# Tuning an antibody Fv against a DUF86 domain-containing protein

Our target was a DUF86 domain-containing protein from a Phycisphaerae bacterium.

Target sequence: MVTPDDRMDVPIEQLLFLATECVRRAMTWAAMPAEKFARPEVQALAQAEDEFVHTYRTVLRLRAAEVVRVCERIGLRGCTAAMVRDNPFLVVMAIECQLERLHGGRE

Starting Fv, with heavy and light chains each numbered sequentially: VH: EVQLQQSGTVLARPGASVKMSCEASGYDITQSLMHWVKQRPGQGLEWIGAIWPRRGLTSYIQKFKGKAKLTAVTSTTSVYMELSSLTNEDSAVYYCTLQDLLTSDDYWGQGTLVTVSA VL: EIVLTQSPVTLSVTPGDSVSLSCRASRDISSLLHWFQQTSHESPRLLIKYASERLSGIPSRFSGSGSGTDFTLSINSVETEDFGMYFCQQGYGMPYTFGGGTKLEIK

Every structure here, and every verdict on whether a mutation helped binding, came from computation rather than measurement.

## 1. Light Y92W

Light Y92W probably left the binder holding the target about as tightly, according to the prediction. In CDR-L3, the tyrosine lay against target R57 and made a backbone hydrogen bond to it. Tryptophan kept both interactions and also reached target H54, but that brought no clear benefit, so we stayed with the starting design.

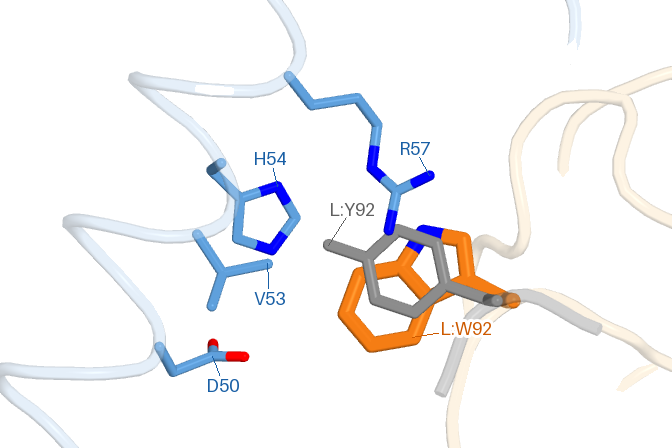
Light Y92W, with the old side chain in gray, the new one in orange, and target D50, V53, H54 and R57 in blue. Throughout, dashed lines are the polar contacts of just the one model drawn; the discussion ignores those that don't recur across predictions.

## 2. Light L32G

When light L32G was modeled, the complex was destabilized. This CDR-L1 leucine had rested on N87, in a target loop, and the glycine variant could not be placed reliably. Glycine removes the side chain and loosens the backbone, and either might have been the cost.

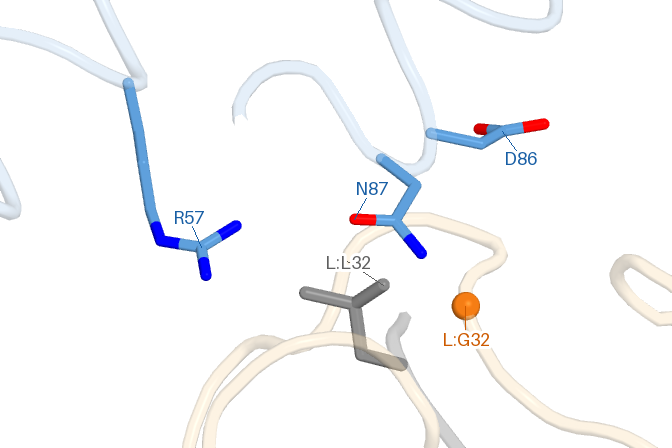
Light L32G beside target R57, D86 and N87.

## 3. Light L32A

Following light L32A, the target was predicted to be bound far worse than by the starting design. Again, no trustworthy binding arrangement emerged. Taken together, the two variants suggested that leucine's reach toward target N87 mattered, although the contacts did not explain why alanine fared worse than glycine. The leucine stayed.

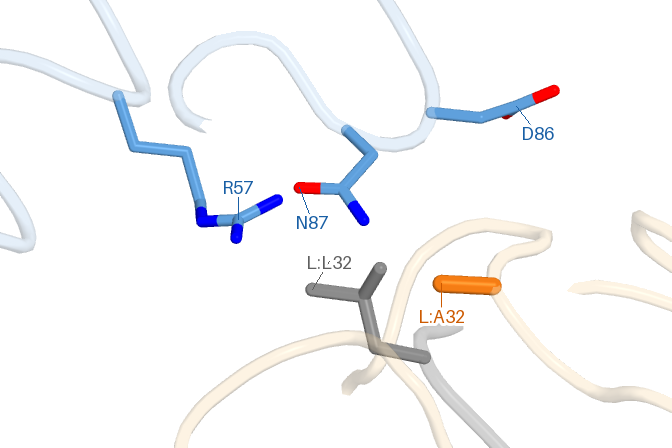
Light L32A beside target R57, D86 and N87.

## 4. Heavy L33I, heavy S104R and light Y92F

Introduced together, heavy L33I, heavy S104R and light Y92F were a large setback for predicted binding. Beforehand, heavy L33 in CDR-H1 sat against target M93, heavy S104 in CDR-H3 grazed target L90, and light Y92 engaged target R57. Afterward, the binder's position was uncertain. You might suspect the bulky, charged arginine near a hydrophobic leucine, but no variant separated the three mutations. All were dropped.

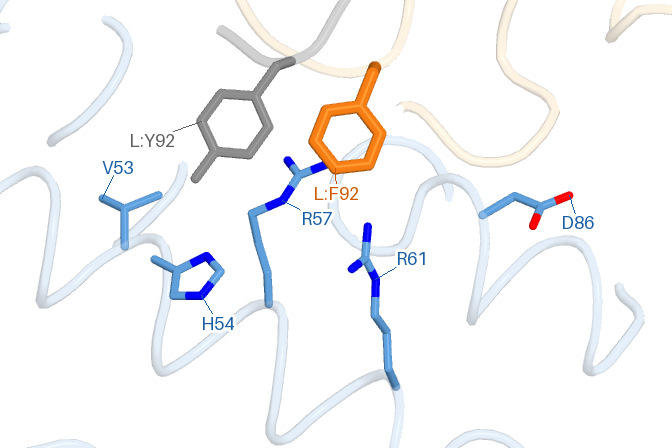
Light Y92F with target V53, H54, R57, R61 and D86.

## 5. Light G91T

Compared with the starting design, light G91T was computed to bind far worse and was discarded. This CDR-L3 glycine had only brushed target N87, and the threonine variant had no dependable structure to inspect. Perhaps a branched side chain did not fit, or the loop needed a backbone shape that favors glycine.

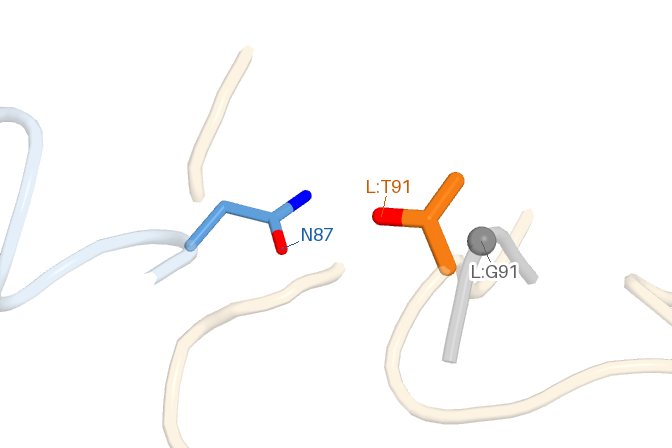
Light G91T near target N87.

## 6. Light S30N

The predicted effect of light S30N on binding was neutral. The CDR-L1 serine had hydrogen-bonded to target R61, whereas asparagine only skimmed target R57 and R61. Elsewhere, heavy W52 picked up a contact with target C97. Perhaps the hydrogen bond was worth little, or the changes offset each other. Serine was retained.

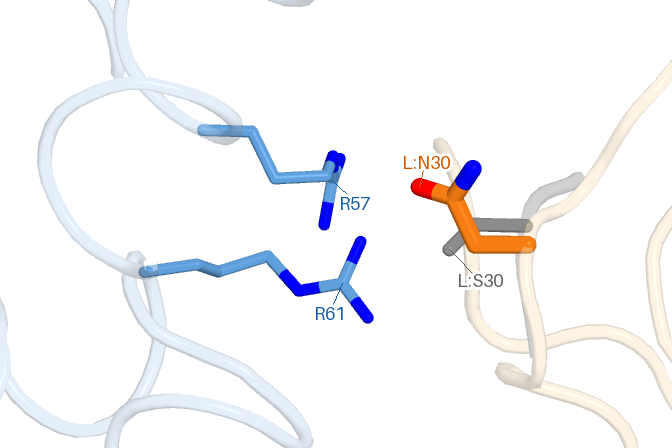
Light S30N with target R57 and R61.

## 7. Heavy R54Y

In the model, heavy R54Y probably left the grip on the target just as tight. The CDR-H2 arginine had leaned on target C97 and E100. Tyrosine did likewise and added target E96, while heavy K65 lost its packing against target A31. Since an uncharged ring served about equally, packing seemed more relevant here than charge. The mutation was not adopted.

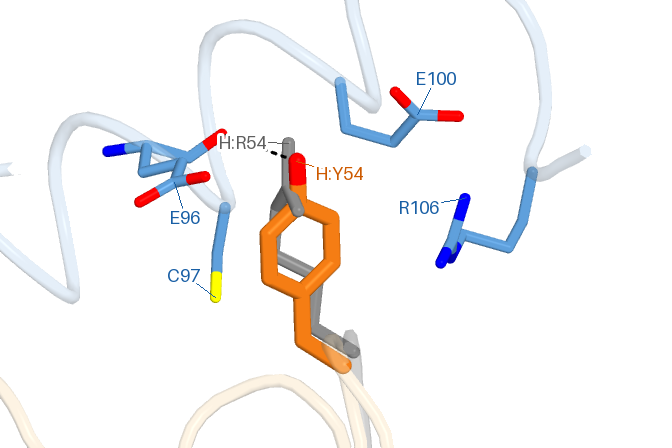
Heavy R54Y with target E96, C97 and E100.

## 8. Heavy Q99D

When heavy Q99D was modeled, the complex was strongly destabilized. The CDR-H3 glutamine had lain against target L90, and with aspartate the binder found no convincing placement. Aspartate is shorter and charged, so a plausible reading is that it gave up packing while putting a charge beside a hydrophobic surface. We still had the starting design.

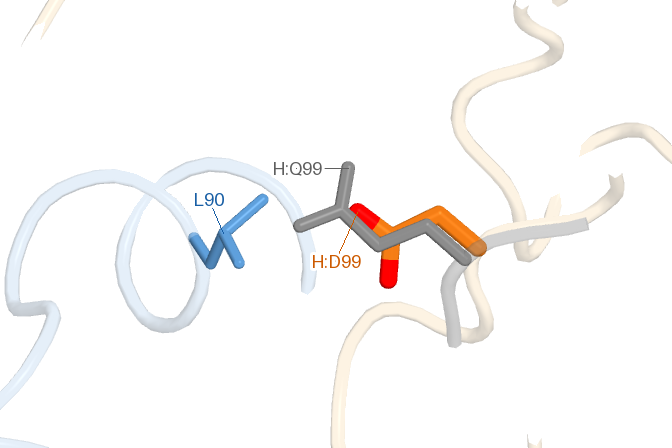
Heavy Q99D beside target L90.

## 9. Heavy R55K

Following heavy R55K, the target was expected to be bound better than by the starting design. This CDR-H2 arginine had formed a salt bridge with target E96 while sitting near the like-charged target R24. Lysine remained near R24, but it nestled against both target E96 and E100 and formed salt bridges with both. Heavy W52 also gained contact with target C97.

Notice that the charge did not change. The gain likely came from geometry, with lysine's compact charged tip suiting two glutamates about a helical turn apart. This variant became the best design so far.

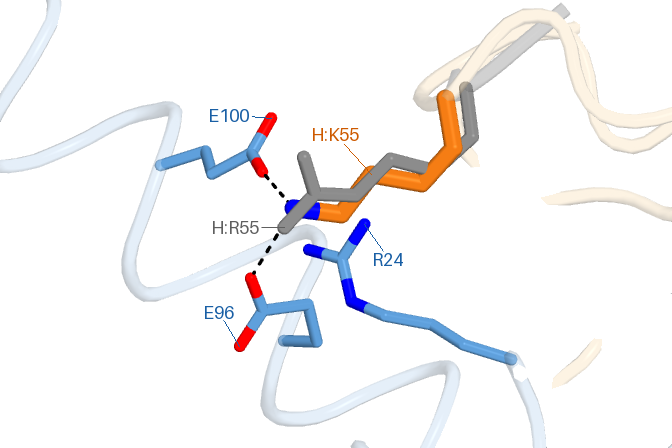
Heavy R55K among target R24, E96 and E100.

## 10. Heavy Q31M

Introduced into this new binder, heavy Q31M was an improvement for predicted binding. The CDR-H1 glutamine had made no lasting contact with the target. Methionine settled onto target A94 and C97, although heavy W52 lost its contact with target V23. A flexible, nonpolar side chain suits such small, hydrophobic helix residues, and covering them plausibly explained the gain. The mutation was carried forward with heavy R55K.

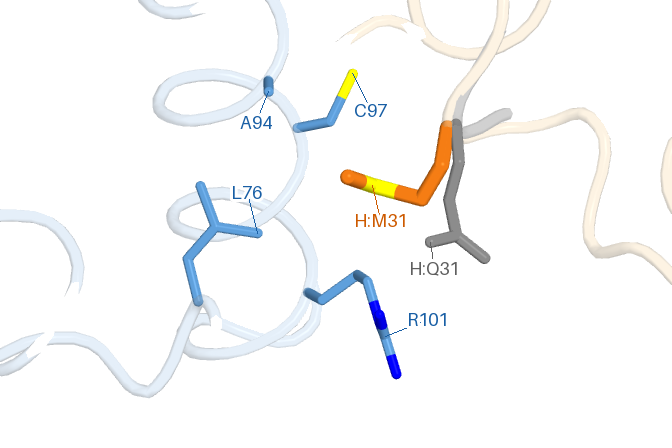
Heavy Q31M with target L76, A94, C97 and R101.

## 11. Light Y92W

On this updated background, light Y92W probably left modeled binding about as tight as before. Here the tyrosine simply rested against target R57, and tryptophan added a backbone hydrogen bond to that packing. The extra bond did not distinguish the variant from the best design so far, which kept its tyrosine.

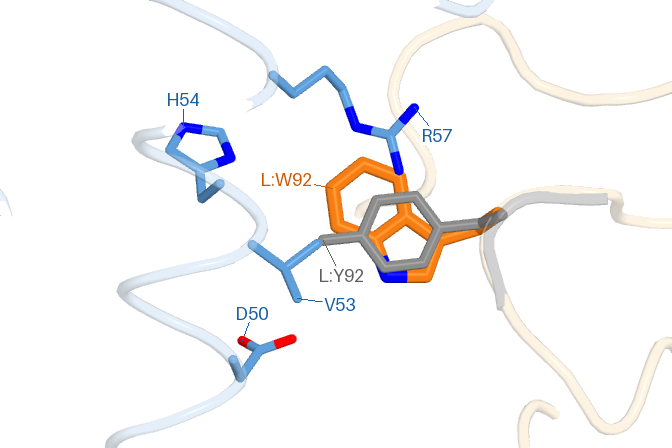
Light Y92W with target D50, V53, H54 and R57.

## 12. Heavy G56D

When heavy G56D was modeled, the stability of the complex was essentially unaffected. Neither glycine nor aspartate at this CDR-H2 position touched the target consistently, which may be why a new charge was tolerated. The mutation was left behind.

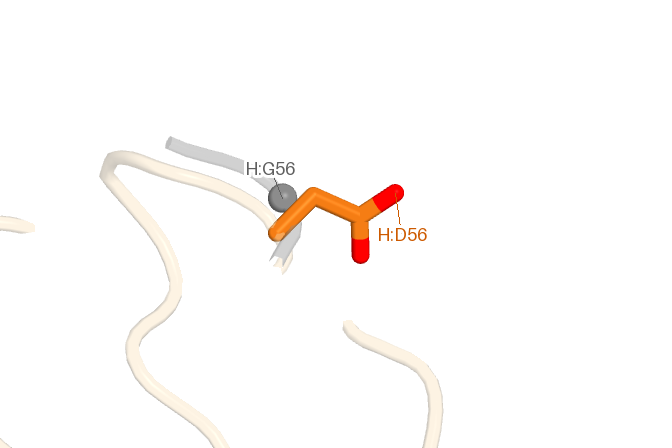
Heavy G56D, with no target residue near enough to be drawn.

## 13. Heavy L101Y

Following heavy L101Y, predicted binding was far worse than for the best design so far. This CDR-H3 leucine had fitted against target L90, M93 and A94, a hydrophobic patch on one helix. The tyrosine variant could not be positioned with any certainty. Its rigid ring and polar hydroxyl were presumably a poor match for that space, and leucine remained.

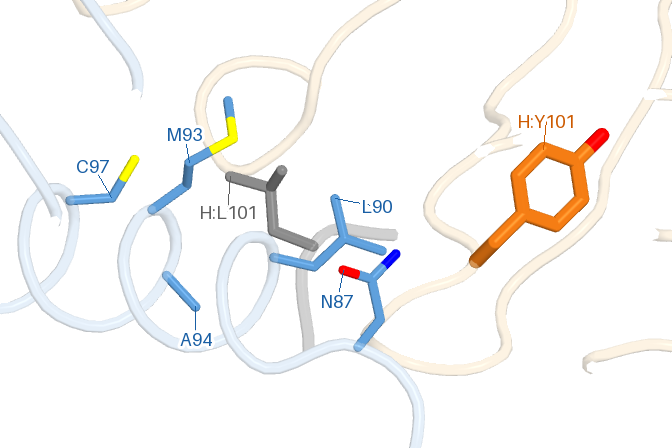
Heavy L101Y laid onto the earlier design's pose, with target N87, L90, M93, A94 and C97.

## 14. Heavy W52L, T58I and L101F

The combined effect of heavy W52L, T58I and L101F on computed binding was strongly negative. In CDR-H2, heavy W52 had covered target M93, E96 and C97, while heavy T58 just reached target M27. Heavy L101 had occupied the patch we just discussed.

No reliable complex was obtained, and the variant was rejected. The result was consistent with a ring fitting badly at heavy 101, but losing the broad tryptophan surface could equally have mattered, and heavy T58I could not be cleared either.

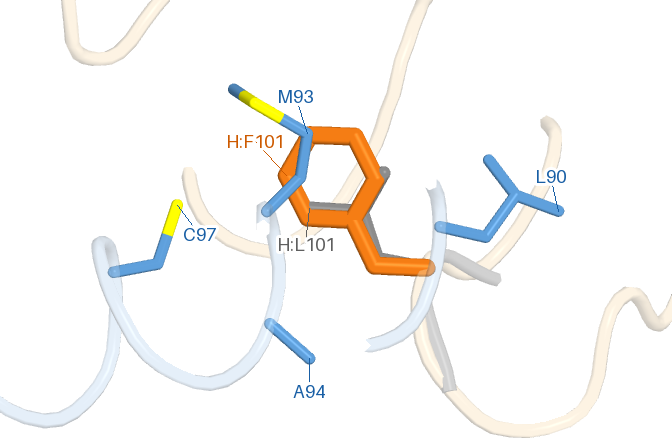
Heavy L101F with target L90, M93, A94 and C97.

## 15. Light M94T

Set against the best design so far, light M94T was predicted to bind worse. The CDR-L3 methionine had made glancing contact with target A26, M27 and A30. The shorter, more polar threonine still brushed the alanines but no longer reached M27. That lost reach may have been the cause, though such faint contacts were thin evidence. Methionine was kept.

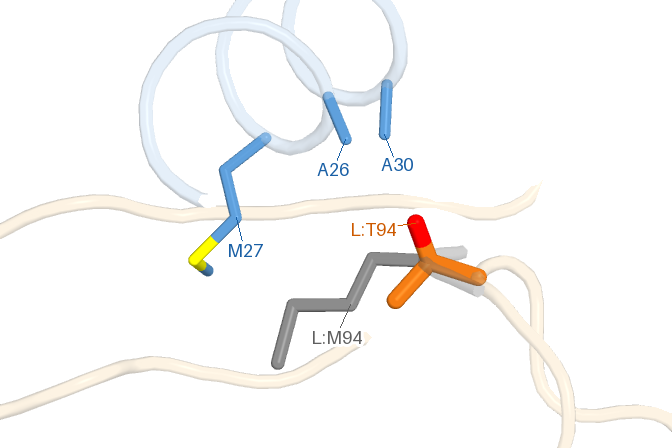
Light M94T near target A26, M27 and A30.

## 16. Heavy T30M, heavy S104G and light Y92W

Introduced together, heavy T30M, heavy S104G and light Y92W improved predicted binding. Heavy position 30 in CDR-H1 only grazed target C97 before and after, and the same held for heavy 104 and target L90. At light 92, tryptophan kept the packing on target R57, added a backbone hydrogen bond to it, and extended to target V53. Elsewhere, heavy L57 gained contact with target R24, and heavy L102 lost contact with target M83.

You may be tempted to credit the tryptophan, but remember that it was neutral both times it came alone. The heavy mutations might have adjusted the loops, yet neither was tested separately. All three went forward as a set.

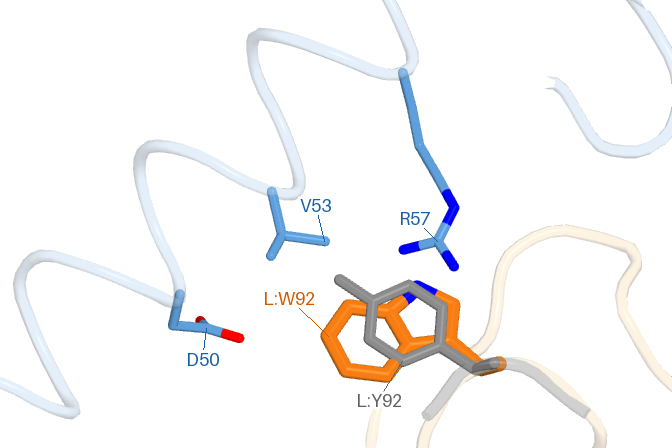
Light Y92W with target D50, V53 and R57.

## 17. Light G93R

The computed effect of light G93R on binding was neutral. This CDR-L3 glycine had no persistent target contact, while arginine formed a salt bridge with target D50. The cost of ordering a long side chain and stripping water from the charges may have cancelled the attraction. The mutation was not kept.

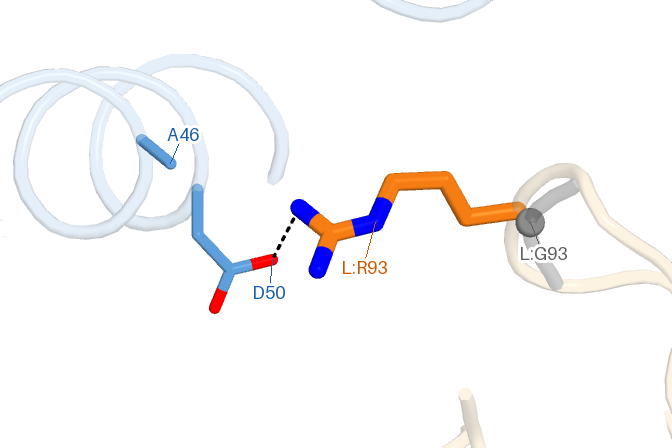
Light G93R with target A46 and D50.

## What the predictions favored

The overall best was variant 16, which carried heavy T30M, Q31M, R55K and S104G, plus light Y92W. It was predicted to bind far better than the starting design, and its interface was modeled with confidence.

Final sequence: VH: EVQLQQSGTVLARPGASVKMSCEASGYDIMMSLMHWVKQRPGQGLEWIGAIWPRKGLTSYIQKFKGKAKLTAVTSTTSVYMELSSLTNEDSAVYYCTLQDLLTGDDYWGQGTLVTVSA VL: EIVLTQSPVTLSVTPGDSVSLSCRASRDISSLLHWFQQTSHESPRLLIKYASERLSGIPSRFSGSGSGTDFTLSINSVETEDFGMYFCQQGWGMPYTFGGGTKLEIK

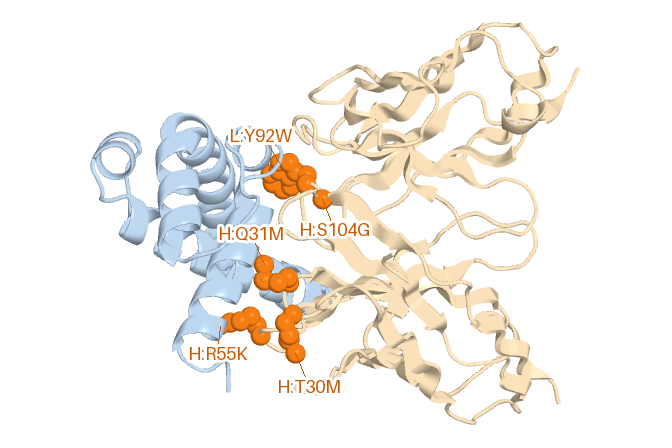
The whole final complex, with the target in pale blue, the binder in pale orange, and side chains that differ from the start as orange spheres.

So what did this target want? The predictions favored well-fitted nonpolar side chains along its helix from L90 to C97, notably methionine at heavy 31 and leucine at heavy 101, with uncharged glutamine at heavy 99. Heavy L33, W52 and L102 also covered this surface, though their individual contributions were not isolated. Beside target E96 and E100, lysine was preferred to arginine at heavy 55, while heavy 54 accepted arginine or tyrosine.

On the light chain, the predictions favored leucine at 32 against target N87, glycine at 91, and methionine at 94 near target M27. Either tyrosine or tryptophan served at light 92 against target R57.

They argued against shrinking light 32, putting threonine at light 91 or 94, placing aspartate at heavy 99, or giving heavy 101 a tyrosine. They also cautioned against taking every new contact for a gain, since an extra hydrogen bond or salt bridge from CDR-L3 did not by itself improve predicted binding.